The target is a bacterial DUF488 domain-containing protein, possibly a single domain of it: MFMLRTKCILLPPTNSDGVRISVMSRHTLSDGITPDARISPDWSYDLWLKDLAPPDNLVGSFYRGKINFSQYNDLYLAHLRKDLCVIIIKEIARYALHKRVTFLCIELIPTLCHRTPLLYECWRYEPTLHLQNF

The starting binder is a 122-residue nanobody, numbered sequentially along its chain: QVQLVESGGGLVQAGGSLRLSCAASGLTSSSYVMGWFRQAPGKEREFVAAISSYGLTIYADSVKGRFTISRDNSKNTQYLQMNSLKPEDTAVYYCAASSGIFTPRVRDFDYWGQGTQVTVSS

A model of the two together, with the target as the first chain:
């Protein structure tokens, strides 16, 4: 029995995290430019799945207040269902049947983060996965 | 300095098999993603396969089920086993590496080999 989970990227790594995968669009401060010194490829994550992150224009629209969180999530789900993302999601979900995987993004509350819809999209392809949404 | 060196290309008849190798040196992170791209004459470079150091793989639809990517992390070497080759697979095959980004996108690969020719005759 294997685990696919989500976690804030700033929380300390644990052995239960398994392979730590960043799904953030950028590893910057809120200005979208300045590198966030709290995030490093040396210790924060093992892999960066940039294609599964929200597109930059979607993130920008949300930050500028042009769309609400519900619209943001709907558009993000549409992004995840493009052919490229479907290929990656299916492979991650299959991999998680045998190895622990943790998706990482910046929010402390998972229901306010794109990692939640991503987690359940993986489960939709592999319903036997054990999920933890942190 | 990162260097990627391909080998194993050549001429093969349709239906045949070929195994490409790519040795990497100078990689400073264990999180490097390695991949294969190909370019036929007059076409843009297209994604073939990628593999992470953790064994996560992705394939282009056109090669799925026929090609297998693998990796020996102790040697920083990746392999592409190409079975059931078709004339459409004729191209220069490029080894590539990304600094931790797991992606099929050309633009996110930082390092490239010189390429090795694969020719599949009918």
């Amino acid at each position: 029995m294997f685990m696919l989970r989500t976690k804030c990227i700033l929380l300390p790594p644990t052995n239960s995290d398994g392979v730590r995968i960043s799904v953030m669009s950028r590893h910057t401060l809120s200005d979208g430019i300045t590198p966030d010194a709290r995030i490093s490829p040396d210790w924060s994550y093992d892999l960066w799945l940039k294609d599964l992150a929200p597109p930059d224009n979607l993130v920008g629209s949300f930050y500028r207040g042009k769309i609400n969180f519900s619209q943001y999530n709907d558009l993000y789900l549409a992004h995840l269902r493009k052919d490229l993302c479907v290929i990656i999601i299916k492979e991650i979900a299959r991999y998680a049947l045998h190895k622990r995987v943790t998706f990482l993004c910046i929010e402390l509350i998972p229901t306010l983060c794109h990692r939640t819809p991503l987690l359940y999209e993986c489960w939709r392809y592999e319903p036997t996965l054990h999920l933890q949404n942190f | 300095q990162v260097q990627l060196v391909e080998s194993g290309g050549g001429l093969v008849q349709a239906g045949g098999s070929l195994r490409l190798s790519c040795a990497a040196s100078g990689l400073t992170s264990s999180s490097y993603v390695m991949g294969w791209f190909r370019q036929a004459p007059g076409k843009e470079r297209e994604f073939v396969a990628a593999i992470s150091s953790y064994g996560l793989t992705i394939y282009a639809d056109s090669v799925k089920g026929r090609f297998t990517i693998s990796r020996d992390n102790s040697k920083n070497t990746q392999y592409l086993q190409m079975n059931s080759l078709k004339p459409e697979d004729t191209a220069v095959y490029y080894c590539a590496a990304s600094s931790g980004i797991f992606t099929p996108r050309v633009r996110d690969f930082d390092y490239w080999g010189q390429g090795t020719q694969v020719t599949v005759s009918s």

The target site combines a loop (P41, D42, Y45 to L49), helical residues (K50, D51, L84, I87, I88, E91, I92, R94, Y95) and strand residue V19. All structures and effects reported here come from computation, not measurement. Each trial edits the best design so far, called the reference, and is compared with it.

## Trial 1: Y59V/I101T

With Y59V/I101T, predicted binding gets much worse. In the reference, CDR2 residue Y59 grazes target I87, and CDR3 residue I101 rests on target W48. The variant cannot be placed reliably, and neither edit can be blamed alone.

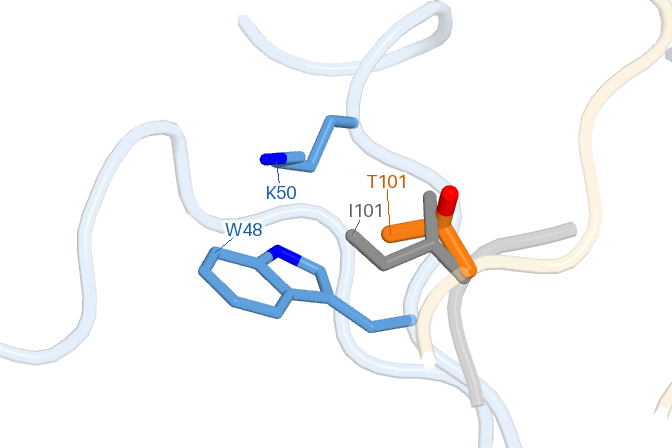
I101T near target W48 and K50, with the old side chain gray, the new one orange and target residues blue. Here and below, any dashes link polar atoms that lie close in one sampled model; the text counts only contacts that most of the models share.

## Trial 2: I101V

The I101V form is predicted to perform on a par with the reference, which stays unchanged. The shorter side chain exchanges contact with target W48 for contact with K50, apparently an even trade.

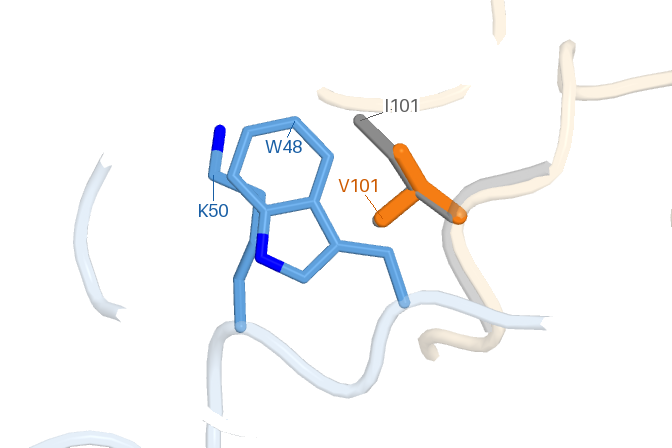
I101V near target W48 and K50.

## Trial 3: F102Y/R105L

Once F102Y/R105L is introduced, the nanobody becomes a much weaker predicted binder. In CDR3, F102 lies against target L49, while R105 touches target L84 and forms a salt bridge with D51. The added hydroxyl, the lost charge or both could explain why no dependable complex emerges.

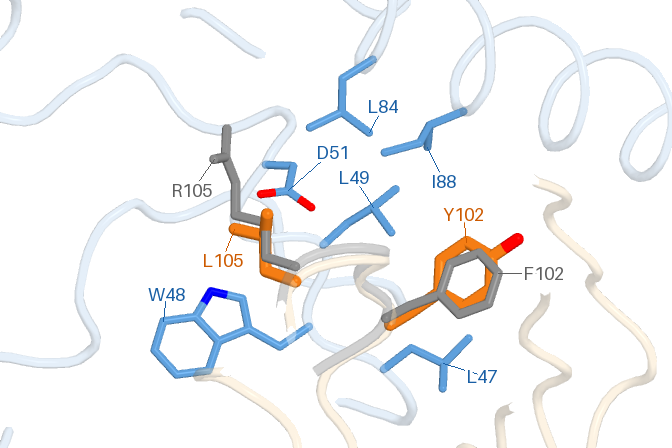
F102Y/R105L near target W48, L49, D51 and L84.

## Trial 4: L56E/Y59P

Following L56E/Y59P, the nanobody is expected to bind far more weakly, and its placement becomes uncertain. Glutamate puts a charge where L56 covered target I92 and Y95, while proline may distort the CDR2 backbone. Their effects are not separated.

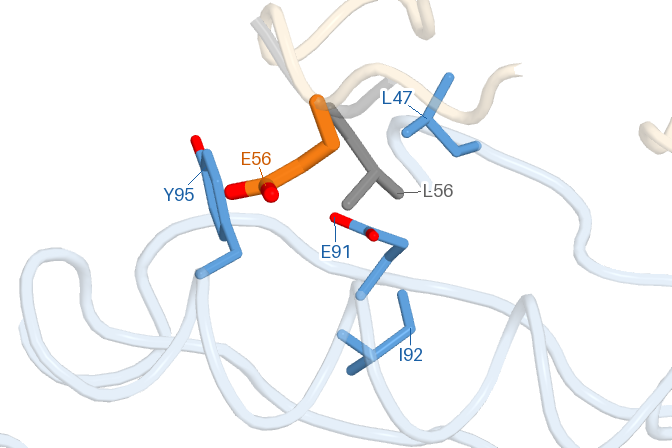
L56E, overlaid on the reference pose, near target E91, I92 and Y95.

## Trial 5: F102V

With F102V, modelled binding gets much worse. F102 contacts target L49 and shares a backbone hydrogen bond with target W48. The variant has no convincing pose, perhaps because short, β-branched valine supports that arrangement poorly.

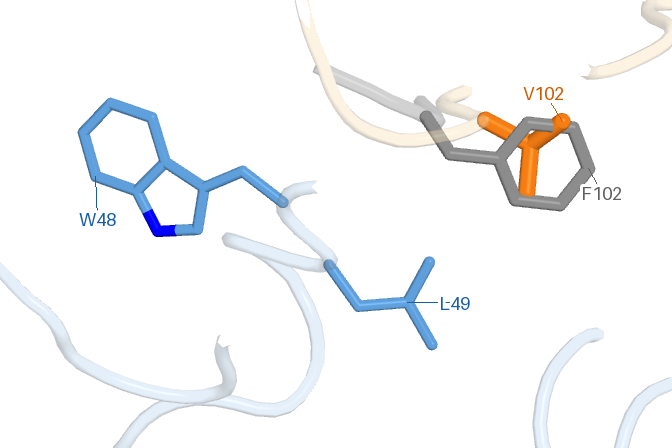
F102V, overlaid on the reference pose, near target W48 and L49.

## Trial 6: Y54F

The Y54F form is predicted to outperform the reference and replaces it. This CDR2 residue gives up hydrogen bonds to target D46 and Y95, but keeps its ring against V19 and L47 and now leans on Y95. Binder I58 and F102 gain contacts with target I87 and L47, respectively. Nonpolar packing appears to matter more here than the hydroxyl.

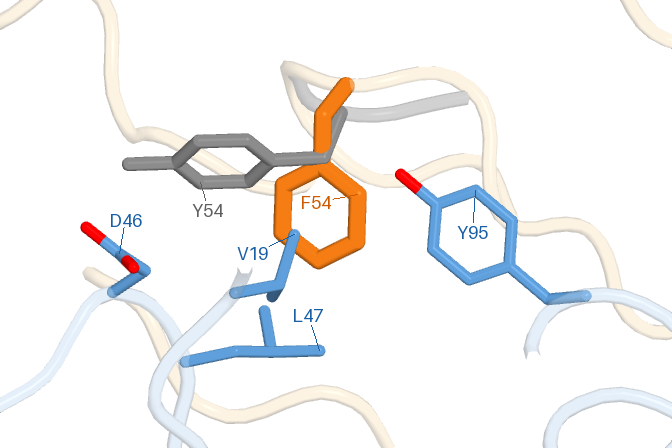
Y54F among target V19, D46, L47 and Y95.

## Trial 7: F102D

Once F102D is introduced, computed binding becomes far weaker, with no reliable placement. The ring lay against target L47 and L49, and a carboxylate is probably costly to desolvate beside these leucines.

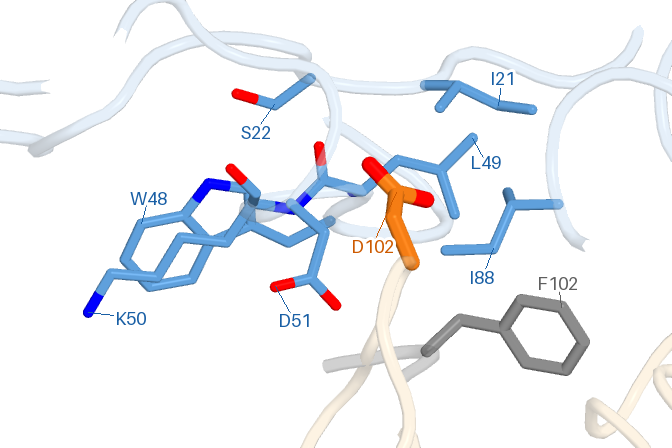
F102D, overlaid on the reference pose, near target W48, L49 and D51.

## Trial 8: I58R

Following I58R, the nanobody is expected to bind much more weakly. I58 in CDR2 sits against target I87, I88 and E91. Arginine could in principle pair with E91, but no settled pose results, suggesting that its length and charge suit this patch poorly.

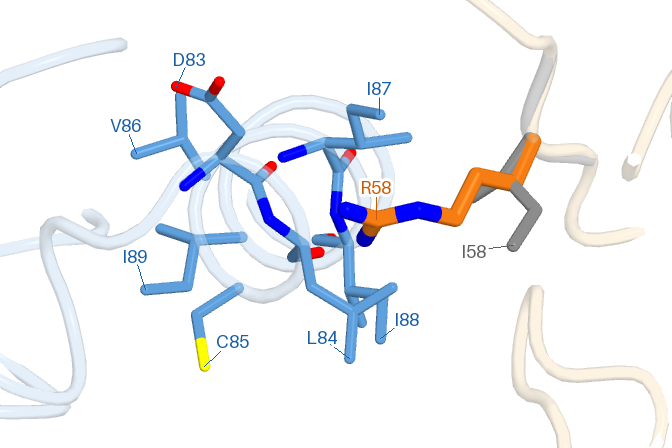
I58R, overlaid on the reference pose, near target L84, I87 and I88.

## Trial 9: G100K

With G100K, predicted binding gets better, and the edit is carried forward. Glycine offered only a backbone hydrogen bond to target W48. Lysine keeps it, lies along target P41, Y45 and D46, and hydrogen-bonds to the backbone of P41 and Y45. These gains seem to outweigh the packing that binder I58 loses with target I88, and binder R105 with target D51.

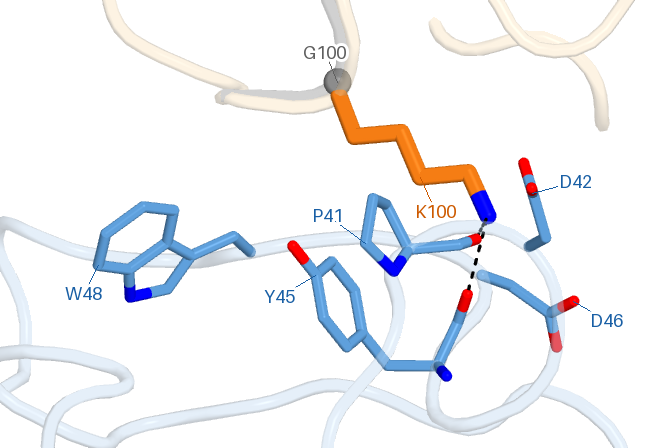
G100K beside target P41, Y45, D46 and W48.

## Trial 10: R105L

The R105L form performs worse than the reference in the prediction. Arginine formed a salt bridge with target D51, which leucine only brushes, so the lost charge pair is the likely cause.

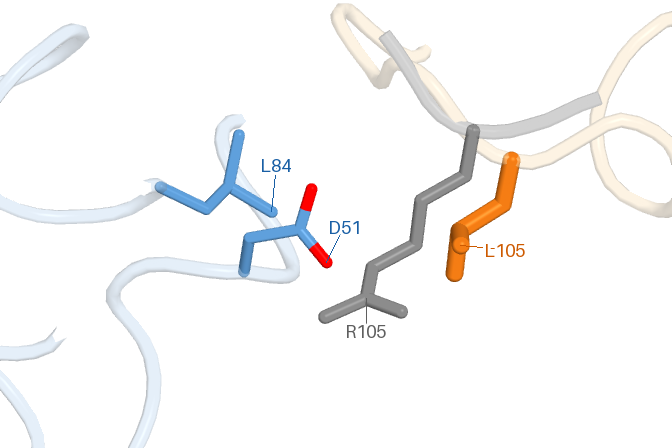
R105L near target D51 and L84.

## Trial 11: K100S/F102V

Once K100S/F102V is introduced, the nanobody becomes a far weaker predicted binder with no clear orientation. Serine lacks the reach of lysine toward target P41 and Y45, and valine offers less surface to target L47 and L49. F102V alone was already damaging, so the role of K100S remains unknown.

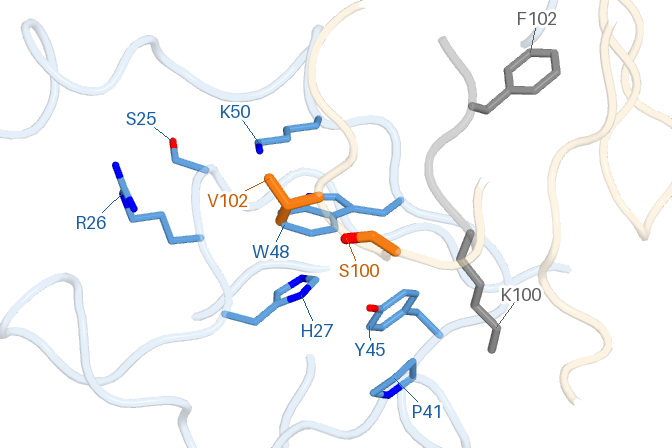
K100S/F102V, overlaid on the reference pose, near target P41, Y45, W48 and K50.

## Trial 12: P104T

Following P104T, modelled binding is much weaker, and the complex is poorly defined. Proline rests on target L84 and restricts the CDR3 backbone. Polar, more flexible threonine may compromise both roles.

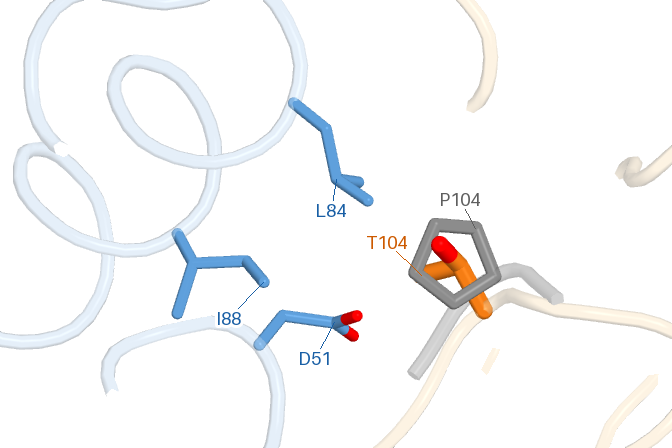
P104T, overlaid on the reference pose, near target D51, L84 and I88.

## Trial 13: F54K

With F54K, predicted binding gets worse. Lysine still touches target V19 and makes a backbone hydrogen bond with Y95, but loses the ring's packing against L47 and Y95. Binder K100 and F102 also lose contact with target D46 and L47, respectively. The patch again seems to prefer a nonpolar ring.

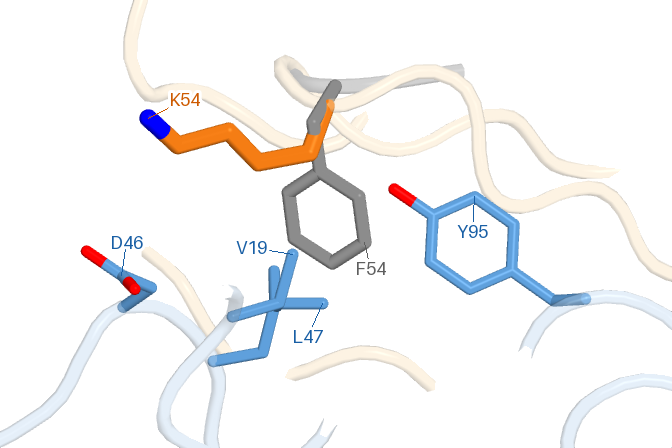
F54K among target V19, D46, L47 and Y95.

## Trial 14: S99Y

The S99Y form is computed to perform better and becomes the reference. Serine had no consistent partner, whereas tyrosine reaches target P41 and hydrogen-bonds to D42, plausibly extending the hold of CDR3 on the loop. Target K50 also gains a contact with binder I101 and a salt bridge with binder D108.

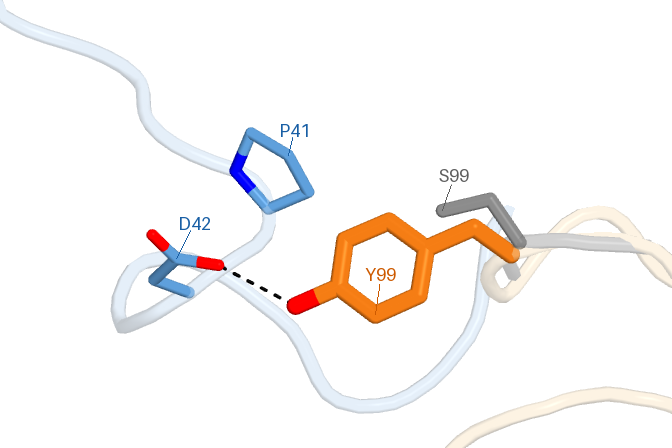
S99Y beside target P41 and D42.

## Trial 15: L56R

Once L56R is introduced, expected binding becomes far weaker, with no trustworthy pose. Leucine nestles against target E91, I92 and Y95. This surface appears to disfavor a charged replacement, consistent with the paired trial containing L56E.

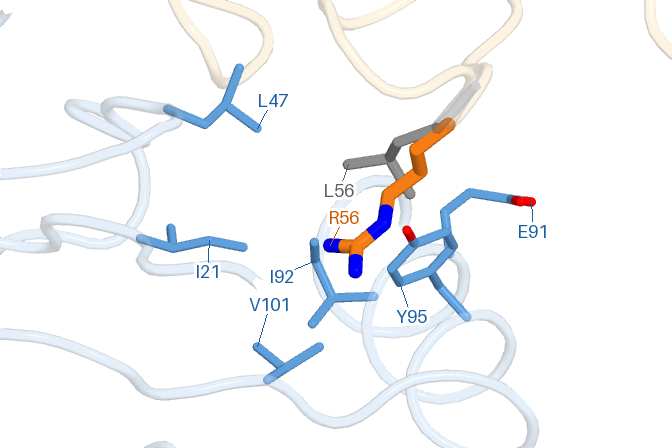
L56R, overlaid on the reference pose, near target E91, I92 and Y95.

## Trial 16: I58V/F102L

Following I58V/F102L, the nanobody is predicted to bind more strongly, and both edits are kept. In the outgoing reference, I58 only skims target I87, I88 and E91, whereas valine settles against all three. L102 preserves the contacts with target L47 and L49 and the backbone bond to W48. Smaller nonpolar side chains may allow closer seating, despite binder K64 approaching the like-charged target R94. Neither edit can be credited alone.

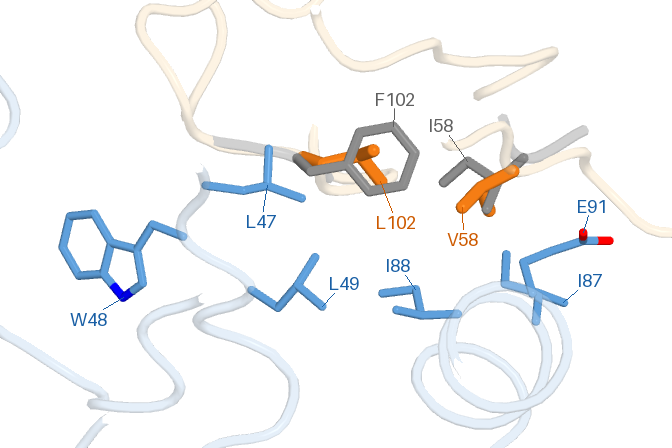
I58V/F102L near target L47, L49, I87, I88 and E91.

## Trial 17: F54Y/Y59V

With F54Y/Y59V, computed binding gets worse. Y54 restores hydrogen bonds to target D46 and Y95 but no longer packs against Y95. Binder V58 and L102 lose target I87 and L47, respectively, while position 59 remains marginal. This mirrors trial 6 and points toward F54Y, although Y59V may contribute.

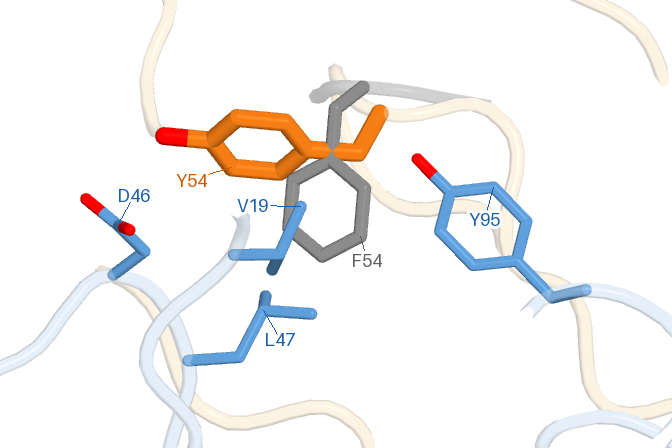
F54Y among target V19, D46, L47 and Y95.

## Trial 18: L102V

The L102V form is predicted to perform worse than the reference. Valine still reaches target L47 and L49, but the backbone bond to W48 disappears, and binder V58 loses target I88. Branching close to the main chain may disturb the backbone pairing.

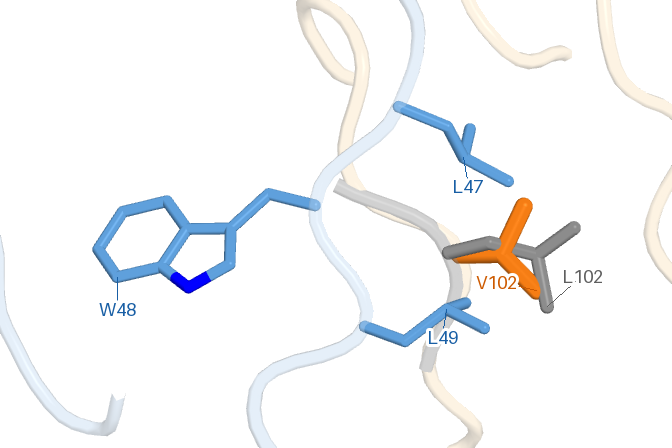
L102V near target L47, W48 and L49.

## Best design and site preferences

The best design carries Y54F/I58V/S99Y/G100K/F102L, has a confidently modelled interface and is predicted to bind far better than the start: QVQLVESGGGLVQAGGSLRLSCAASGLTSSSYVMGWFRQAPGKEREFVAAISSFGLTVYADSVKGRFTISRDNSKNTQYLQMNSLKPEDTAVYYCAASYKILTPRVRDFDYWGQGTQVTVSS

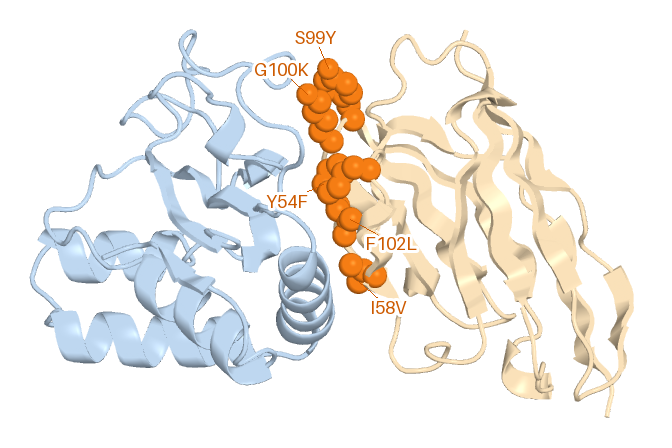
The whole complex, with the target pale blue, the binder pale orange and side chains that differ from the start as orange spheres.

In CDR2, the predictions favor nonpolar side chains: phenylalanine at 54 against target V19, L47 and Y95, leucine at 56 against target I92, and a compact residue at 58 against target I87 and I88.

In CDR3, they favor backbone pairing of positions 100 and 102 with target W48, leucine or phenylalanine at 102, and proline at 104 against target L84. Around this core, long side chains with polar tips fare best: Y99 for target D42, K100 for the target loop backbone, and R105 for target D51. Position 101 accepts isoleucine or valine.

The predictions argue against the charged residues tried at binder positions 54, 56, 58 and 102, a ring hydroxyl at 54, valine at 102, threonine at 104, and removing the charge at 105.